Nanobody substitutions on an Mrr-like N-terminal domain

The target is the Mrr-like N-terminal domain of a bacterial restriction system protein, a family that helps bacteria defend themselves against foreign DNA. The binder is a nanobody, a single antibody domain that reaches its target mainly through three loops, CDR1, CDR2 and CDR3. Residues are numbered sequentially along each chain shown.

Target sequence: MTRYDLPDILYKAIKDMGGQTNIIDVCKYVWEKYKTDLQHSGDLFYSWQYDIRWAATELRKSGRMKAAEISPRGIWEIV

Starting nanobody: DVQLVESGGGLVQPGGSLRLSCAASESLSNFVLVAWYRQGPGEQRELVAVIAYDGTTKYADSVKGRFTISRDNAKNMVYLLMSNLRPEDTAVYYCNRPDGDPWGQGTQVTVSS

The site lies on target helices and is rich in aromatic side chains: Trp31, Phe45, Tyr46, Trp48 and Tyr50. Charged residues, Lys28, Glu32 and Lys35, sit among them. In the starting model, CDR1 and CDR2 cover Trp31 and its neighbours, while CDR3 reaches Tyr46 and Tyr50. Structures and outcomes alike are computed, not measured in an assay. Each round tests a change against the current lead, which at first is the starting nanobody.

1. Problem: Binder Tyr53, in CDR2, lies against target Lys28 and Trp31 and hydrogen-bonds to Glu32. Is it true that Tyr53Phe, which removes only the hydroxyl, would leave binding to the target unaffected?
Solution: Yes, predicted binding is essentially unchanged, and the current lead stays. Phe53 still covers Lys28 and Trp31 and now rests on Glu32 too, without the hydrogen bond. The likely reading is that the retained aromatic ring makes up for the missing hydroxyl.

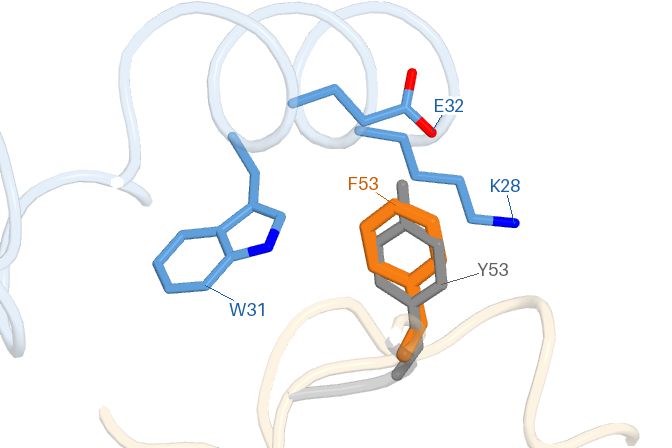
Close-up of Tyr53Phe with target residues Lys28, Trp31 and Glu32; the old side chain is gray, the new one orange and the target blue. In every panel, a dashed line is a polar contact in that particular model; some don't hold up in repeat predictions, and the text doesn't count them.

2. Problem: Binder Leu33, in CDR1, presses against target Trp31. How would you describe the impact of Leu33Val, a shorter hydrophobic side chain, on binding?
Solution: Negative, most likely: the variant is predicted to bind worse, and the current lead stays. The model does not place Val33 reliably, so its contacts cannot be read. A plausible inference is that valine is too small to fill the space beside the large tryptophan.

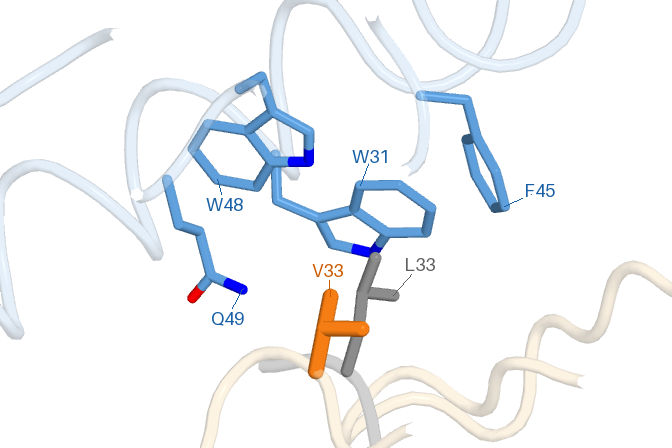
Close-up of Leu33Val with target residues Trp31, Phe45, Trp48 and Gln49.

3. Problem: Two substitutions arrive together. Binder Ser29, in CDR1, hydrogen-bonds to target Lys28 through its backbone, and Tyr53 holds the contacts described in the first round. Can Ser29Thr with Tyr53Asn be regarded as beneficial for engagement of the target?
Solution: No, the pair is inconsequential by prediction, and the current lead stays. Thr29 keeps the backbone hydrogen bond, while Asn53 makes only faint contact with Lys28 and Trp31. Elsewhere, binder Leu33 gains contact with Gln49. The contacts do not explain why losing the Tyr53 ring costs so little, and the pair cannot show what either change does alone.

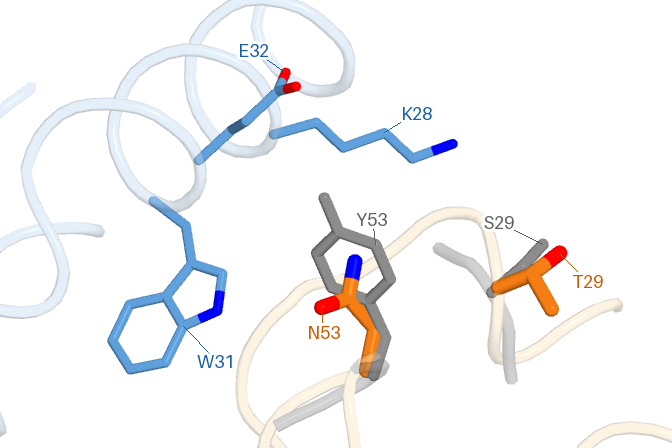
Close-up of Tyr53Asn and Ser29Thr with target residues Lys28, Trp31 and Glu32.

4. Problem: Binder Pro98, in CDR3, touches target Tyr46. I wonder if you could help me understand the effect of Pro98Met on how well the binder recognises the target.
Solution: Predicted recognition improves by a large margin, and the Met98 design becomes the current lead. Met98 spans both Phe45 and Tyr46, and its backbone hydrogen-bonds to Gln49, as does that of neighbouring Arg97. Binder Leu33 also reaches Trp48, although Val50 lets go of Tyr46. The long, flexible, hydrophobic methionine probably suits this aromatic patch better than compact proline.

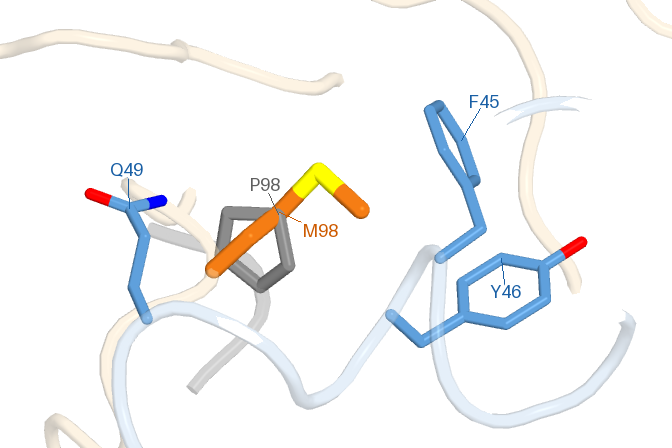
Close-up of Pro98Met with target residues Phe45, Tyr46 and Gln49.

5. Problem: In the current lead, binder Thr56, in CDR2, touches target Trp31 and hydrogen-bonds to Lys35. Is it true that Thr56Tyr would leave binding to the target unaffected?
Solution: Yes, the prediction is essentially level, so the current lead stays. Tyr56 lies over Trp31 and Gln39 but gives up the hydrogen bond to Lys35. Binder Asp99 gains a backbone hydrogen bond to target Arg53, while binder Arg97 comes near that same residue, like charge facing like. The wider aromatic contact may simply be offset by the lost hydrogen bond.

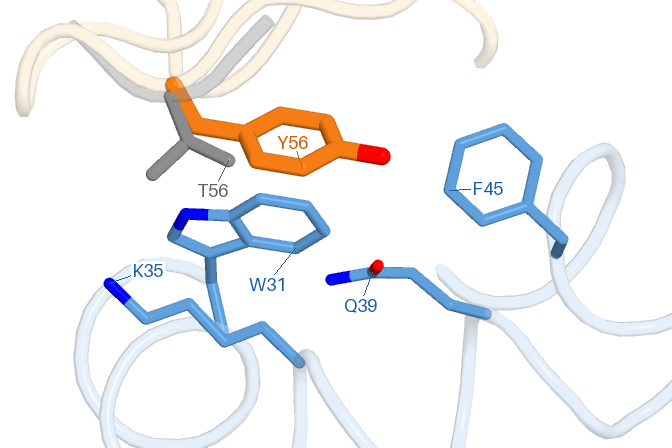
Close-up of Thr56Tyr with target residues Trp31, Lys35, Gln39 and Phe45.

6. Problem: Binder Met98 now covers target Phe45 and Tyr46 and hydrogen-bonds to Gln49 through its backbone. How would you describe the impact of Met98Gly on binding?
Solution: Negative, most likely, and strongly so: predicted binding is far worse, and the current lead stays. Gly98 only grazes Tyr46, Ser47, Gln49 and Tyr50. Binder Val50 returns to Tyr46, but Leu33 loses Trp48. Glycine has no side chain with which to cover the aromatic patch, which probably accounts for much of the loss.

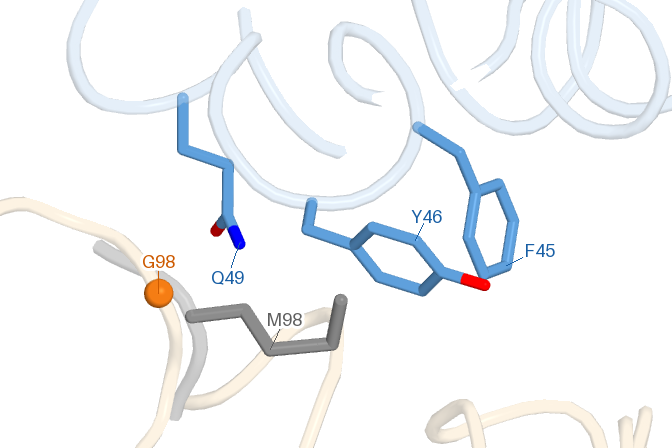
Close-up of Met98Gly with target residues Phe45, Tyr46 and Gln49.

7. Problem: In the current lead, binder Leu33 fits against target Trp31 and Trp48. Can Leu33Ala be regarded as beneficial for engagement of the target?
Solution: No, it is detrimental by prediction, and the current lead stays. Ala33 makes only a glancing contact with Gln49 and leaves both tryptophans. The disturbance spreads: binder Asn30 loses Ile24, Val32 loses Lys28 while gaining Gln49, and the backbone hydrogen bond from Met98 disappears. Alanine is likely too small to fill this place.

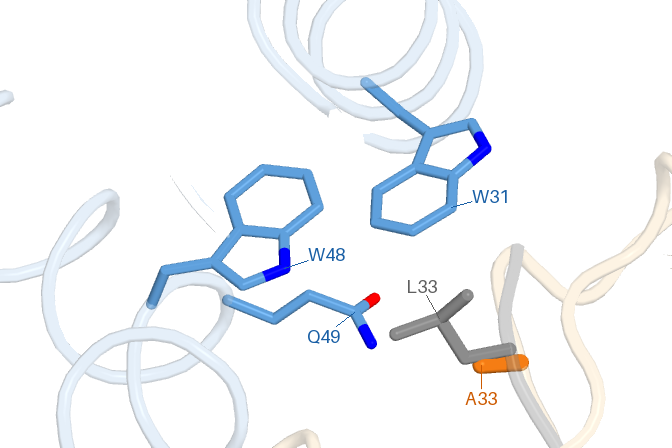
Close-up of Leu33Ala with target residues Trp31, Trp48 and Gln49.

8. Problem: Binder Met98 is tested again, with its contacts to target Phe45, Tyr46 and Gln49 in place. I wonder if you could help me understand the effect of Met98His on how well the binder recognises the target.
Solution: Predicted recognition suffers badly, and the current lead stays. His98 keeps Tyr46 but loses both Phe45 and the backbone hydrogen bond to Gln49. Binder Leu33 also drops Trp48, and Asp99 drops Gln49. Histidine is more polar than methionine, which may make it a poorer match for this hydrophobic surface.

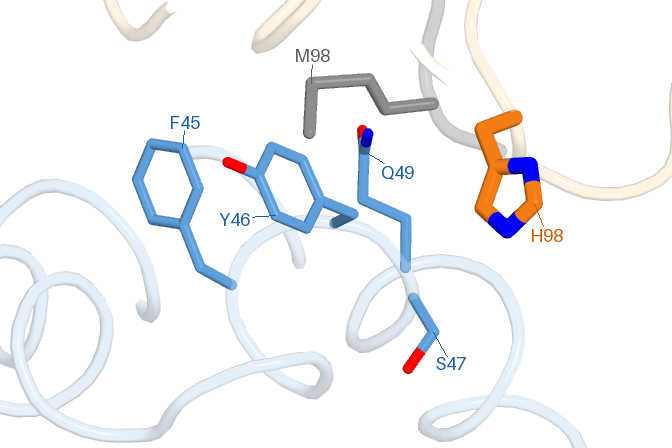
Close-up of Met98His with target residues Phe45, Tyr46, Ser47 and Gln49.

9. Problem: Binder Ser29 still offers its backbone to target Lys28 as a hydrogen-bond partner. Is it true that Ser29Gly, which deletes the side chain, would leave binding to the target unaffected?
Solution: Yes, predicted binding is essentially unaffected, and the current lead stays. Gly29 makes the same backbone hydrogen bond to Lys28. Since the contact never depended on the serine side chain, its removal probably has little to disturb.

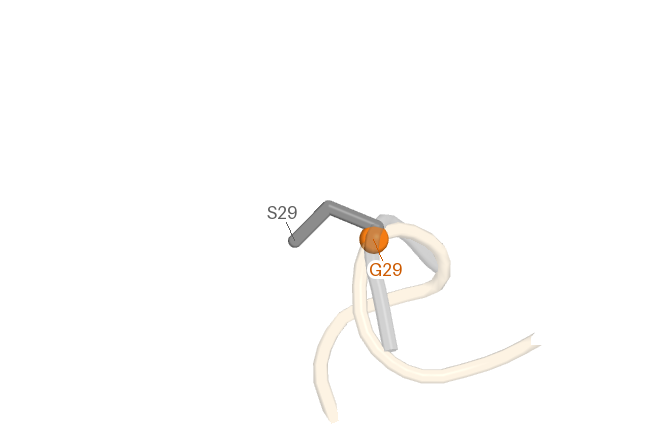
Close-up of Ser29Gly; no target residue is close enough to be drawn.

10. Problem: Two CDR substitutions are made at once. Binder Leu33 touches target Trp31 and Trp48; Thr56 touches Trp31 and hydrogen-bonds to Lys35. How would you describe the impact of Leu33Phe with Thr56His on binding?
Solution: Positive, most likely: the pair is predicted to bind better, and it becomes the current lead. Phe33 extends the contact to Phe45 while keeping both tryptophans. His56 rests on Trp31 and Gln39 and hydrogen-bonds to Gln39. Against this, binder Asn30 loses Ile24 and Asp99 loses a salt bridge with Arg53. Added aromatic surface is a reasonable explanation, but this round cannot divide the credit.

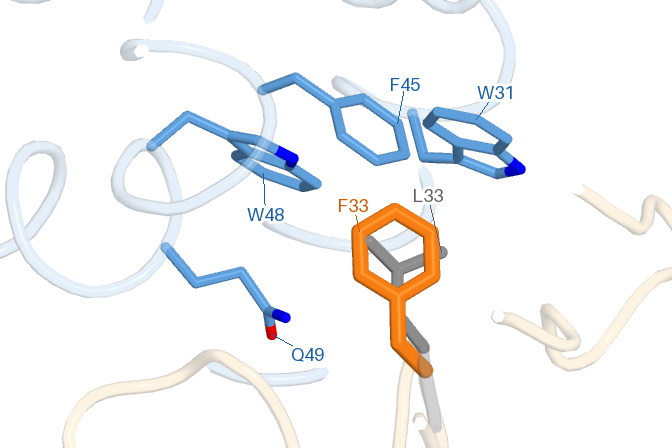
Close-up of Leu33Phe with target residues Trp31, Phe45, Trp48 and Gln49.

11. Problem: Binder Phe33 now sits among target Trp31, Phe45 and Trp48. Can Phe33Ile, which is hydrophobic but not aromatic, be regarded as beneficial for engagement of the target?
Solution: No, it is detrimental by prediction, and the current lead stays. Ile33 holds on to Trp31 and Trp48 but no longer reaches Phe45. Binder Asn30 regains Ile24, while Val32 loses Gln49. The smaller side chain, without a ring, probably covers too little of the aromatic pocket.

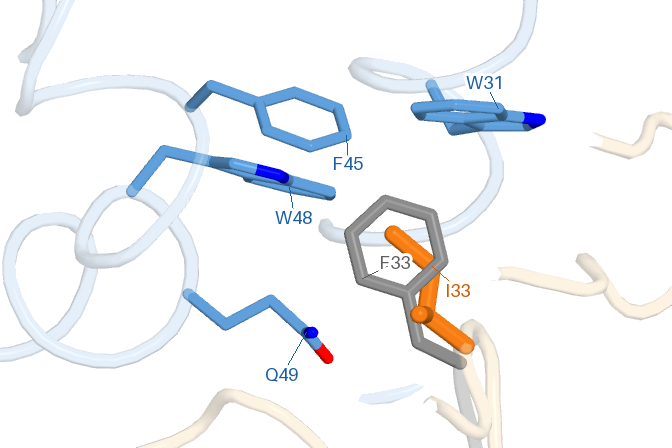
Close-up of Phe33Ile with target residues Trp31, Phe45, Trp48 and Gln49.

12. Problem: Binder His56 lies on target Trp31 and Gln39 and hydrogen-bonds to Gln39. I wonder if you could help me understand the effect of His56Ile on how well the binder recognises the target.
Solution: Predicted recognition looks essentially the same, and the current lead stays. Ile56 keeps Trp31 and exchanges Gln39 for Lys35, with no hydrogen bond. Hydrophobic contact with Trp31 may be compensating for the lost polar one.

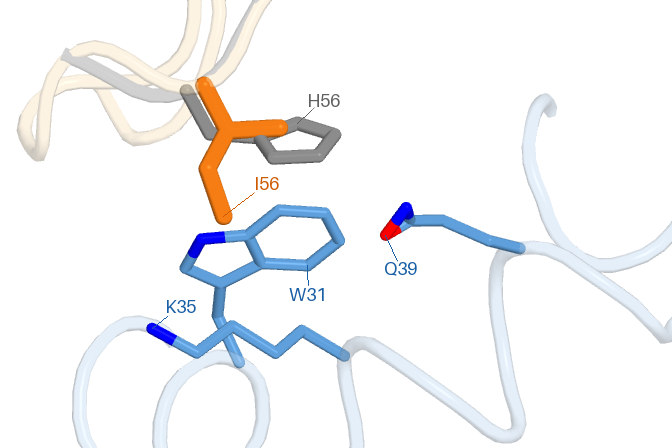
Close-up of His56Ile with target residues Trp31, Lys35 and Gln39.

13. Problem: Two substitutions bring charge to the edge of the site. Binder Ser29 makes its backbone hydrogen bond to target Lys28; Tyr53 covers Lys28 and Trp31 and hydrogen-bonds to the backbone of Lys28. Is it true that Ser29Asp with Tyr53Arg would leave binding to the target unaffected?
Solution: No, predicted binding drops sharply, and the current lead stays. The model gives no dependable placement for either new residue, so no new contacts can be described. Arg53 would bring positive charge towards Lys28, a possible source of repulsion, but the two changes are not separated.

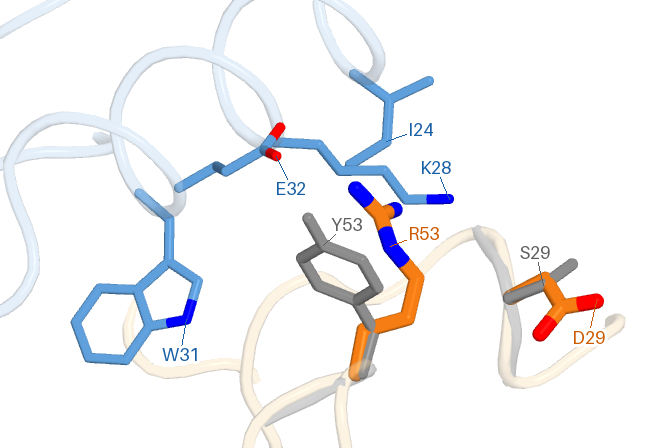
Close-up of Tyr53Arg and Ser29Asp, laid onto the earlier design's pose, with target residues Ile24, Lys28, Trp31 and Glu32.

14. Problem: Binder Phe33 fills the space beside target Trp31, Phe45 and Trp48, and Lys58, in CDR2, lies along Phe45. How would you describe the impact of Phe33Asn with Lys58Asn on binding?
Solution: Negative, most likely, and by a wide margin; the current lead stays. Neither asparagine is positioned with confidence, so the old contacts have no readable replacement. A small polar side chain is probably a poor substitute for phenylalanine among aromatic rings, though the share owed to Lys58Asn remains unknown.

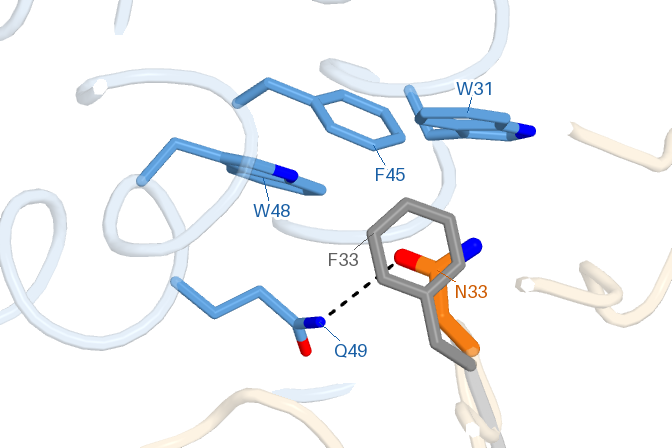
Close-up of Phe33Asn with target residues Trp31, Phe45, Trp48 and Gln49.

15. Problem: Binder Asp54, in CDR2, hydrogen-bonds to target Trp31 and forms a salt bridge with Lys35. Can Asp54Val be regarded as beneficial for engagement of the target?
Solution: No, it is strongly detrimental by prediction, and the current lead stays. The modelled position of Val54 is too uncertain to interpret. Valine carries no charge and cannot replace the salt bridge to Lys35, which likely contributes to the large loss.

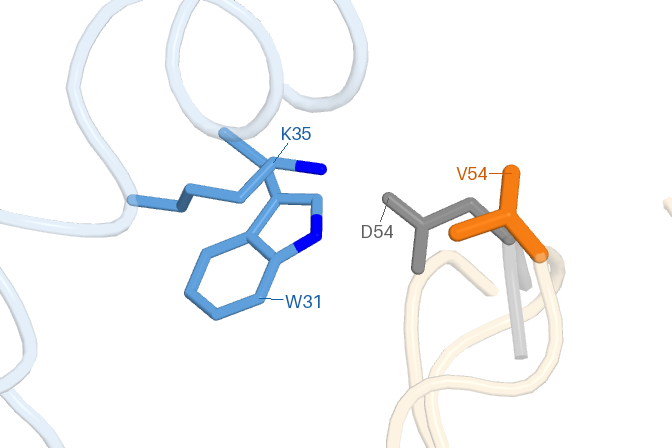
Close-up of Asp54Val, laid onto the earlier design's pose, with target residues Trp31 and Lys35.

16. Problem: Binder His56 is revisited, with its contacts to target Trp31 and Gln39 intact. I wonder if you could help me understand the effect of His56Tyr on how well the binder recognises the target.
Solution: Predicted recognition improves, and the Tyr56 design becomes the current lead. Tyr56 keeps Trp31 and Gln39 and adds Phe45, without the hydrogen bond to Gln39. Its larger aromatic ring probably gives broader coverage. Tyrosine made no difference when it replaced threonine beside Leu33; here it replaces histidine beside Phe33, and the contacts do not settle why the results differ.

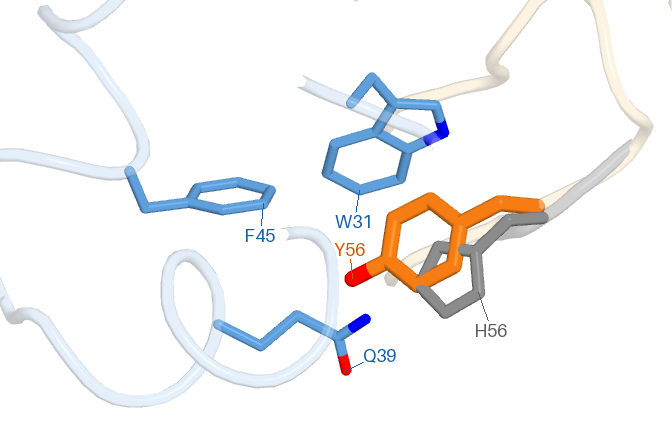
Close-up of His56Tyr with target residues Trp31, Gln39 and Phe45.

The overall best is this last lead, which differs from the starting nanobody by Leu33Phe, Thr56Tyr and Pro98Met and is predicted to bind far better.

Final nanobody: DVQLVESGGGLVQPGGSLRLSCAASESLSNFVFVAWYRQGPGEQRELVAVIAYDGYTKYADSVKGRFTISRDNAKNMVYLLMSNLRPEDTAVYYCNRMDGDPWGQGTQVTVSS

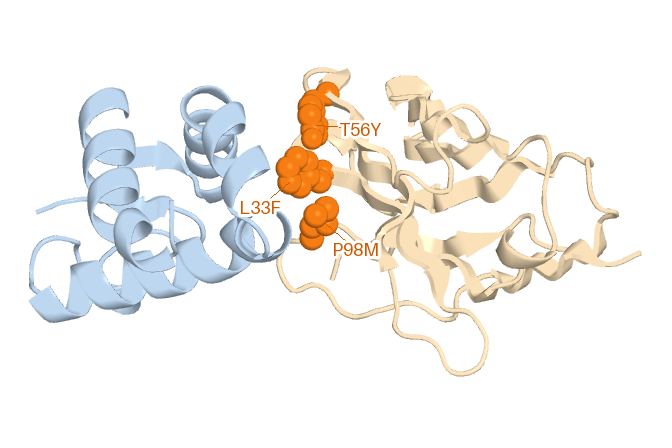
The whole final complex, with the target pale blue, the binder pale orange and the side chains that differ from the start as orange spheres.

What does this target want from a binder? The predictions favor hydrophobic side chains that cover its aromatic surface, anchored by a well-placed negative charge. At binder position 98, they favor a long, flexible, hydrophobic residue: methionine spans Phe45 and Tyr46, whereas proline, glycine and histidine all fare far worse. At position 33, they favor a large side chain, with phenylalanine ahead of isoleucine; valine and alanine fall short of leucine, and asparagine belongs to a pair that fails badly. Phenylalanine's gain over leucine was seen only alongside a change at position 56.

Position 56 is more forgiving. Histidine and isoleucine are about equal there, and tyrosine surpasses histidine once Phe33 is present. Position 54 calls for aspartate, facing Trp31 and Lys35, and losing it to valine is costly. At position 53, phenylalanine serves as well as tyrosine, and even asparagine is tolerated alongside Ser29Thr. Position 29 works through its backbone, so glycine is acceptable. Arginine at 53 together with aspartate at 29 is best avoided, though which one does the harm is unresolved. Lys58 lies along Phe45, but its own importance remains untested in isolation. Above all, the predictions advise against small or polar replacements where the binder meets Trp31, Phe45, Tyr46 and Trp48 through positions 33 and 98.